A Minibinder Against a 2'-5' RNA Ligase

We start with a helical minibinder of 69 residues, which lays its first two helices against a pair of helices and their adjoining loops on a 2'-5' RNA ligase from the Microgenomates group. Every structure and binding effect here is computed, and none is measured.

The target sequence is: MRLNLVLLPNREFTQNIFNLRKQIIDTKLGNVDPRGNVLPHATILYFEEDITKEKMDKLSQFLNNLQLKQPITLDIENITNWEHRVVAVFNISPLVSLKENIELIVSGAGLKFNTEYKKTYGDTIGDHMKLVRQVLPEKTNEVISIFQNQLPKKVSFERIALVNYDTEEKDIRWEMKLPEKKLLT

The starting binder is: SEMFRIIKEFIQDMSDLEYASPEDRREFKRRFAELFKVYNSGSSPEEFYRLAEEFKKVVREIRERARRR

Predicted starting complex, target first:
Amino acid sequence: MRLNLVLLPNREFTQNIFNLRKQIIDTKLGNVDPRGNVLPHATILYFEEDITKEKMDKLSQFLNNLQLKQPITLDIENITNWEHRVVAVFNISPLVSLKENIELIVSGAGLKFNTEYKKTYGDTIGDHMKLVRQVLPEKTNEVISIFQNQLPKKVSFERIALVNYDTEEKDIRWEMKLPEKKLLT
Amino acid sequence: SEMFRIIKEFIQDMSDLEYASPEDRREFKRRFAELFKVYNSGSSPEEFYRLAEEFKKVVREIRERARRR
């Protein structure tokens, strides 16, 4: 299986994104996107190999032992255009420790992965989220303005998940709930 | 297996790295990678347990230093 490890925002944020994607199509600001059901997400890493069920089950058991003590919340620093896509760009400072711990686990499990978005958007884990695709080039600024006016300035992540690269709810192979508030113990 | 359980316990200990110095985080990572490499090779359970005991001492020291900061 080709898998990605992703952060998934809370359900309210996710529904808001789906509603805004529908608005963009309905008001003719973009084309219908065959991948319009892709969950909004921030990618932690891409596996460079097909992962067997046995390796996935072992990796999942290791990942279940991460003890996160505080919520993962990222600031949206910018909403911008990347080709036919509009994306949120994050301040990733809260992710650095998590990224390092996950890389140790994945490397230790003998799995090959990539944390860079080769040739496209930068070399940094979790630095963006695709909000919508297939935006008409001449409507890009209008779409950016819609997201700027409708999205919160911060995104809270509800789940970490191993997903197939299609990244729909049915493509989740493993998930773990993230803390909703800081844990004191 | 016992070795698998020990790896999972060190993963749980990663939560203590939030308050650790940069030097202590680097030492934890170095020792974790070394232990995991021996685990995956399957070559020596005795070497695994030796490294794990040494690493447990390191984790205790990291916790103690983090408390004092």

Along the binder's first helix, Phe4, Ile7, Lys8 and Ile11 gather around the target's Phe62, while Gln12 hydrogen bonds to the target's Asn65. From the second helix, Lys29 and Phe32 rest on the target's Leu104, and Phe36 and Asn40 meet the target around Gly108. Each new design is made from the best so far, the current lead, and compared with it.

Our first design changes the binder's Phe4 to Met and Phe36 to Gln, and it scores below the start. Met4 keeps the target's Phe62 but lets go of Lys58 and Gln61. Gln36 keeps the target's Gly108 but loses Phe62 and Ala109. Some polar contacts appear elsewhere, apparently too little to repay the lost packing, though we cannot divide the blame between the mutations.

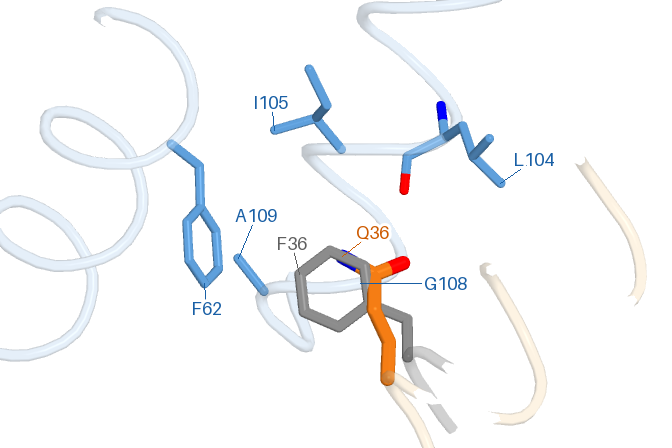
Binder Phe36 to Gln, with the old side chain in gray, the new one in orange, and target residues including Phe62, Gly108 and Ala109 in blue. In every panel, a dashed line is a polar contact in that particular model; the text follows the consensus of the predictions, so the two can differ.

Next we take the binder's Ile11 to Leu, which is predicted to weaken binding. Isoleucine nestles among the target's Phe62, Asn65, Leu66 and Ile105, whereas the leucine version cannot be placed reliably. The two side chains are equal in size and similarly greasy, so the inference is that shape matters here.

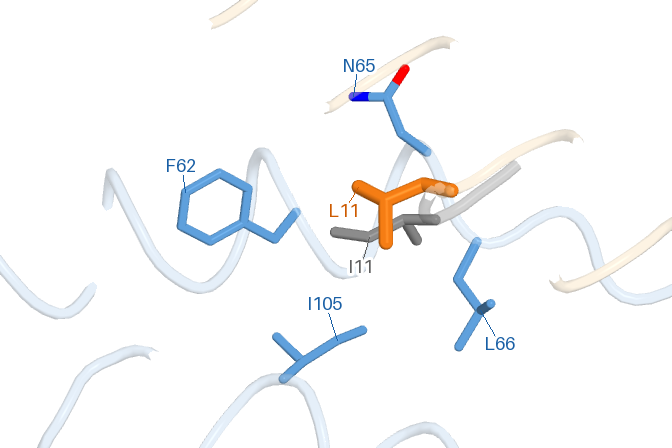
Binder Ile11 to Leu, among target Phe62, Asn65, Leu66 and Ile105.

Changing the binder's Glu18 to Lys and Lys29 to Arg leaves the prediction about level. Arg29 preserves the salt bridge to the target's Glu100 and adds hydrogen bonds to its Ser97 and Asn101, while position 18 gives up a hydrogen bond to the target's Gln70. These effects may cancel, or both may be small. We stay with the starting design.

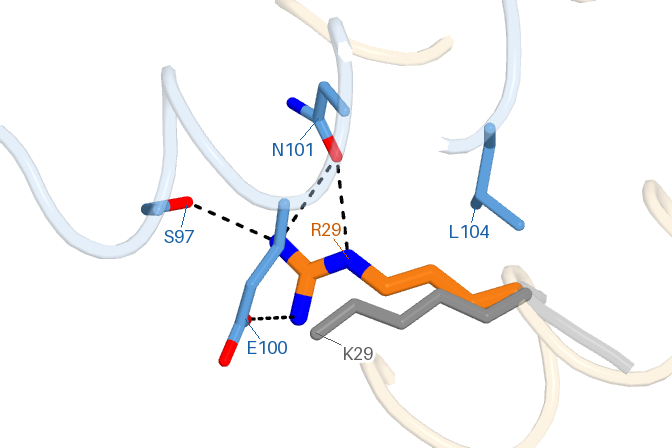
Binder Lys29 to Arg, beside target Ser97, Glu100, Asn101 and Leu104.

Now the binder's Ile11 goes to His, for a large predicted loss. There is no trustworthy bound arrangement to inspect, but a flat, polar ring is probably a poor substitute for a hydrocarbon against the target's Leu66 and Ile105.

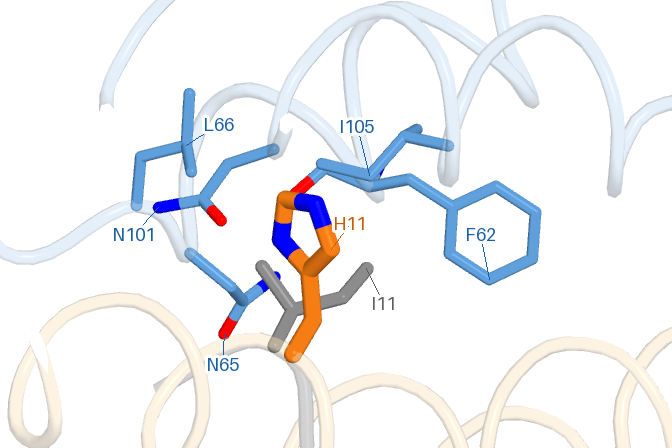
Binder Ile11 to His, laid onto the earlier design's pose, near target Phe62, Leu66 and Ile105.

One helical turn away, mutating the binder's Ile7 to Gln scores far below the current lead. Ile7 leans on the target's Phe62, and with glutamine the binder's placement becomes uncertain. An amide pays to leave water, and a phenyl ring likely offers it little in return.

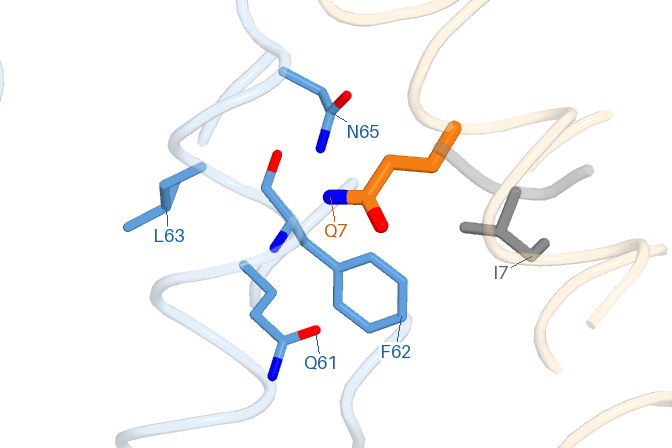
Binder Ile7 to Gln, overlaid on the earlier design's pose, with target Gln61, Phe62, Leu63 and Asn65.

In the loop after the binder's first helix, Glu18 to Tyr comes out behind in the prediction. Glutamate hydrogen bonds to the target's Gln70, which tyrosine only grazes. That bond also disappears in the level design carrying Lys18, and new polar contacts form elsewhere here, so the contacts do not fully explain this result.

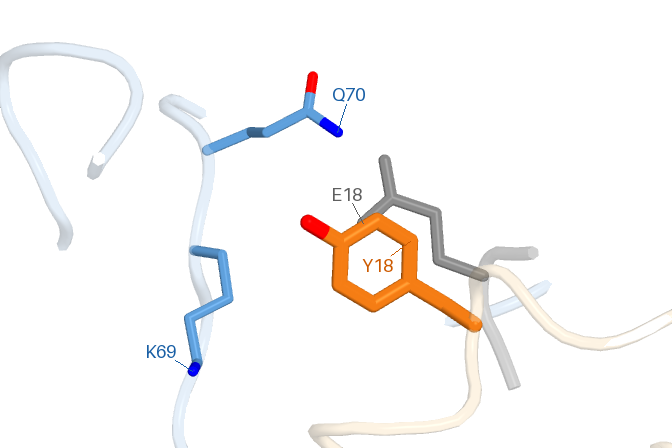
Binder Glu18 to Tyr, next to target Lys69 and Gln70.

The next design pairs the binder's Ile11 to Lys with Asp16 to Tyr, and is predicted to weaken binding greatly. It yields no dependable model of the complex. Asp16 has no lasting contact with the target in the current lead, so suspicion falls on putting a charge into the greasy site at position 11, although the pair does not isolate that effect.

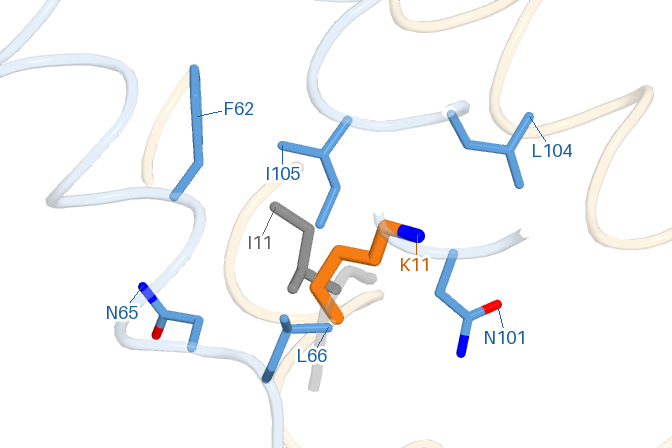
Binder Ile11 to Lys, superimposed on the earlier design's pose, near target Phe62, Leu66 and Ile105.

At the same binder positions, Ile11 to Trp with Asp16 to Trp comes out far behind in the prediction. Again the binding arrangement is unresolved. Tryptophan is hydrophobic but plausibly too bulky for the space isoleucine fills, and the mutation at position 16 may contribute too.

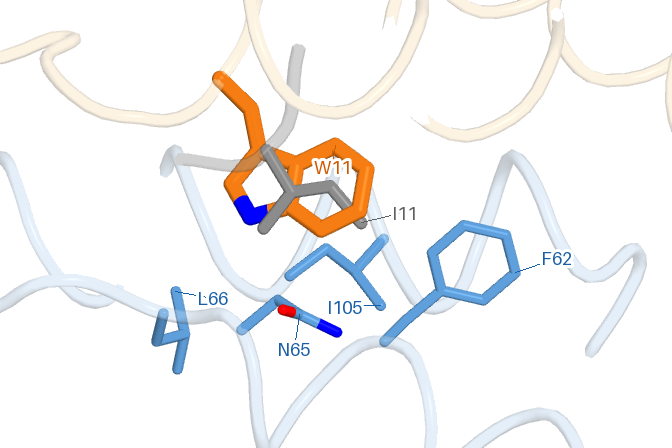
Binder Ile11 to Trp, with target Phe62, Asn65, Leu66 and Ile105.

Moving to the binder's second helix, Phe36 to Met scores above the starting design. Methionine still lies against the target's Phe62 and Gly108, though it leaves Ala109, and the binder's Lys8 slips off Phe62. The contacts alone do not account for a gain. Perhaps a flexible, nonpolar chain fits more comfortably than a rigid ring, while holding the Phe62 contact that glutamine lost. Met36 is carried forward in the current lead.

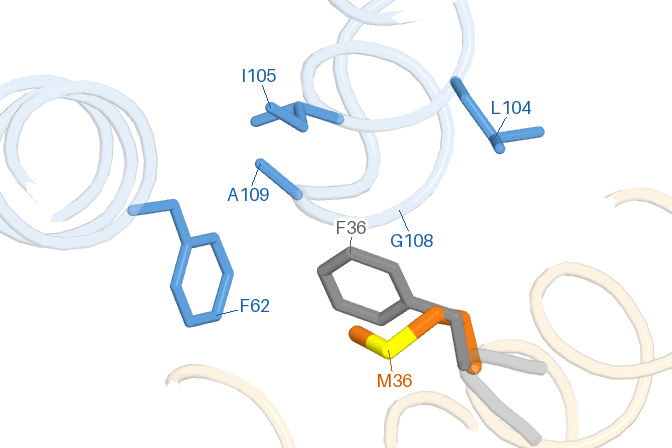
Binder Phe36 to Met, facing target Phe62, Gly108 and Ala109.

From there, the binder's Asn40 to Ala gives a predicted loss. Asparagine hydrogen bonds to the backbone of the target's Gly108, near the end of a helix, where backbone groups often lack partners. Alanine's methyl group cannot make that bond and only brushes the glycine, which probably explains the result.

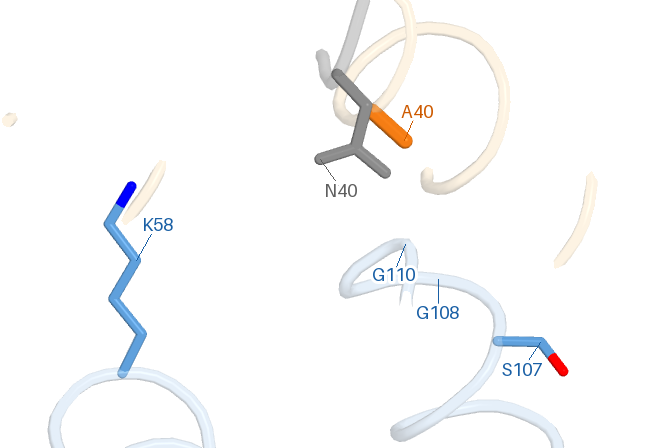
Binder Asn40 to Ala, near target Ser107, Gly108 and Gly110.

Back on the binder's first helix, Phe4 to Asp together with Lys8 to Gln is predicted to strengthen binding. Position 4 trades its packing on the target's Lys58, Gln61 and Phe62 for a salt bridge to Lys58. Where Lys8 reaches only the target's Asn65, Gln8 also covers Gln61 and Phe62, and the binder's Tyr39 now meets Phe62 as well. It looks as though neighbours take over the surface the ring vacates. The credit belongs to the pair, and both mutations join the current lead.

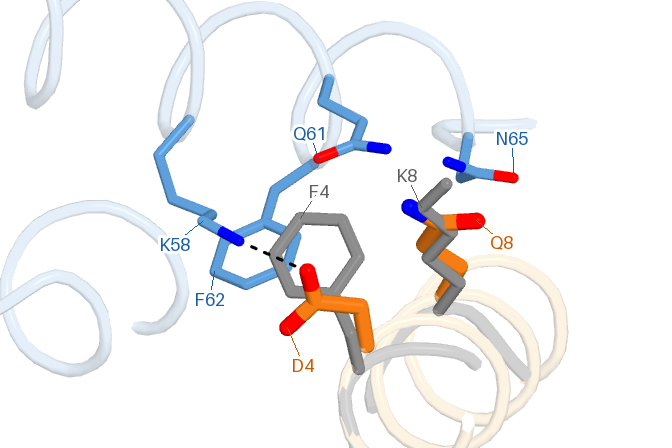
Binder Phe4 to Asp and Lys8 to Gln, opposite target Lys58, Gln61, Phe62 and Asn65.

We then change the binder's new Gln8 to Tyr, and the design comes out ahead in the prediction. Its target partners remain Gln61, Phe62 and Asn65, so the difference may lie in how well a broad aromatic ring covers them. Tyr8 is kept.

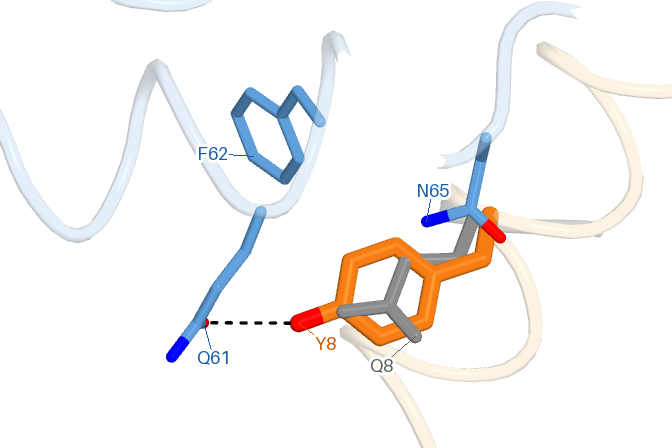
Binder Gln8 to Tyr, against target Gln61, Phe62 and Asn65.

Taking the binder's Tyr39 to Ser scores below the current lead. By this stage Tyr39 hydrogen bonds to the target's Lys58, while serine makes no consistent contact. Both carry a hydroxyl, so reach seems to be what tyrosine supplies.

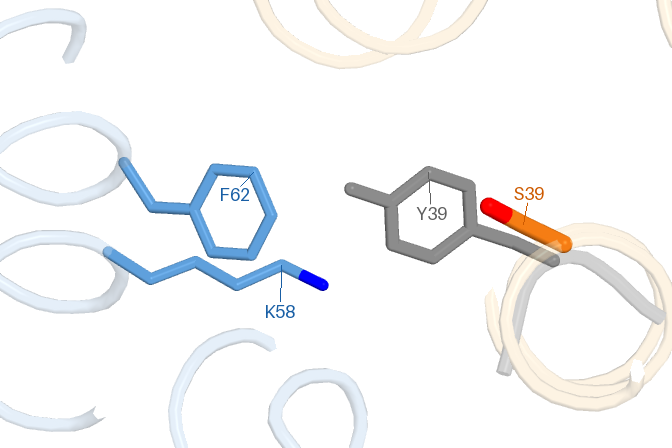
Binder Tyr39 to Ser, with target Lys58 and Phe62.

Now we combine the binder's Ala33 to Leu and Arg63 to Leu, for a predicted gain. Alanine makes no regular contact, but Leu33 extends to the target's Leu104 and Ser107. Position 63, on the third helix, has no steady target partner before or after. Elsewhere, the binder's Ser15 gains a hydrogen bond to the backbone of target Gln67, and its Asp16 a salt bridge to target Lys69, while its Lys29 loses the bridge to target Glu100. Added packing at position 33 is a plausible cause, but that mutation is not tested alone. Both leucines enter the current lead.

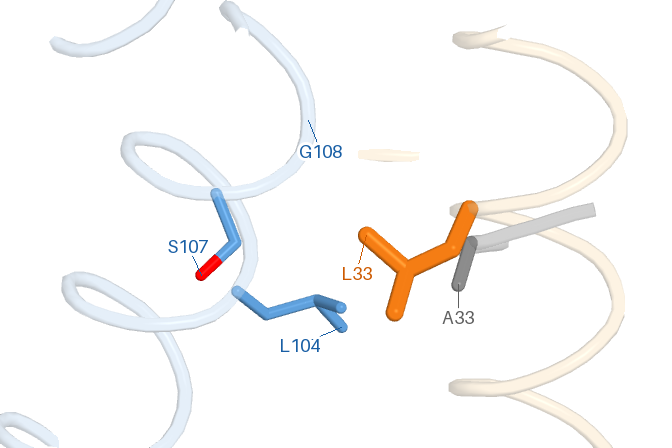
Binder Ala33 to Leu, beside target Leu104, Ser107 and Gly108.

Mutating the binder's Arg25 to Glu and Phe32 to Ala brings a large predicted loss. Ala32 still touches the target's Leu104, and position 25 shifts from skimming the target's Glu100 to skimming its Ser97. Although some polar contacts form, the binder's Phe28 loses target Leu104, its Leu33 loses target Ser107, and its Asp4 loses the salt bridge to target Lys58. The Phe32 ring may brace the wider interface, and a negative charge near Glu100 may also hurt. This design cannot separate the two.

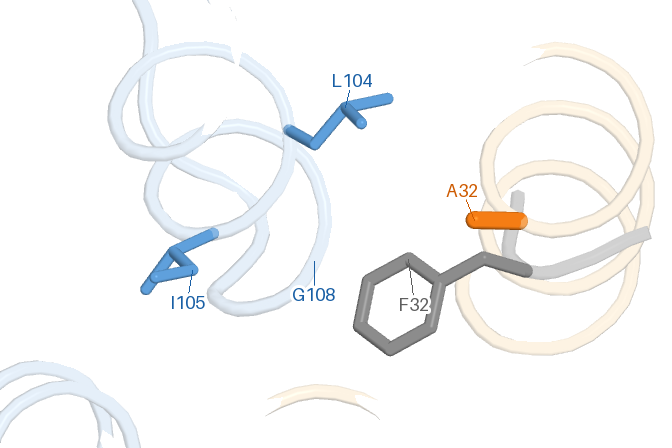
Binder Phe32 to Ala, near target Leu104, Ile105 and Gly108.

With the binder's Glu18 to Lys and Arg25 to Lys, the prediction is essentially unchanged. Both original residues make only glancing contact in the current lead. Afterwards Lys18 just brushes the target's Ser97 and Lys25 has no regular partner, so there seems little at stake. Neither mutation is kept.

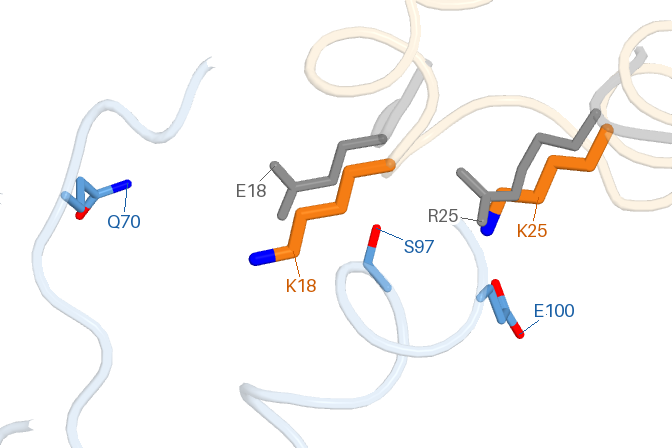
Binder Glu18 to Lys and Arg25 to Lys, with target Gln70, Ser97 and Glu100.

The best design overall therefore carries Phe4 to Asp, Lys8 to Tyr, Ala33 to Leu, Phe36 to Met and Arg63 to Leu. It scores far above the start, and its interface is predicted with confidence.

Its sequence is: SEMDRIIYEFIQDMSDLEYASPEDRREFKRRFLELMKVYNSGSSPEEFYRLAEEFKKVVREILERARRR

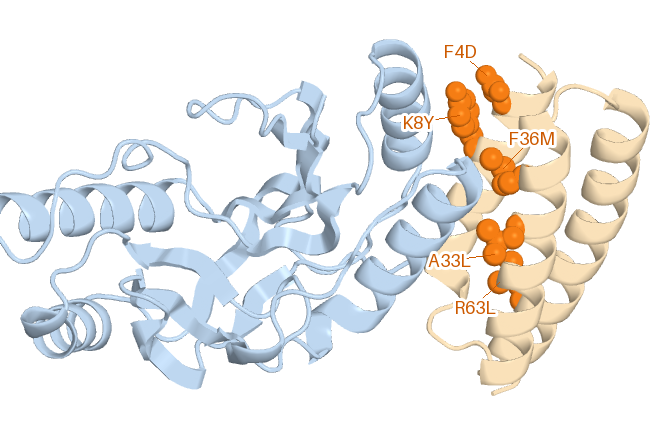
The whole final complex, with the target in pale blue, the binder in pale orange, and side chains that differ from the start as orange spheres.

So what does this target want from a binder? The predictions favor well-fitted nonpolar cover over its Phe62, Leu66, Leu104 and Ile105. On the binder's first helix, that means isoleucine at positions 7 and 11 and tyrosine at 8. On the second, it means flexible methionine at 36 and, on the evidence of paired mutations, phenylalanine at 32 and leucine at 33.

Around that core, the predictions favor polar side chains that reach a definite partner: the binder's Asn40 for the target's Gly108 backbone, and its Tyr39, probably along with Asp4, for the target's Lys58. Swapping among charged residues at binder positions 18, 25 and 29 offers no predicted gain in the combinations tried. The things to avoid in the binder are a polar residue at 7, a change of shape, size or polarity at 11, tyrosine at 18, and short side chains at 39, 40 and probably 32.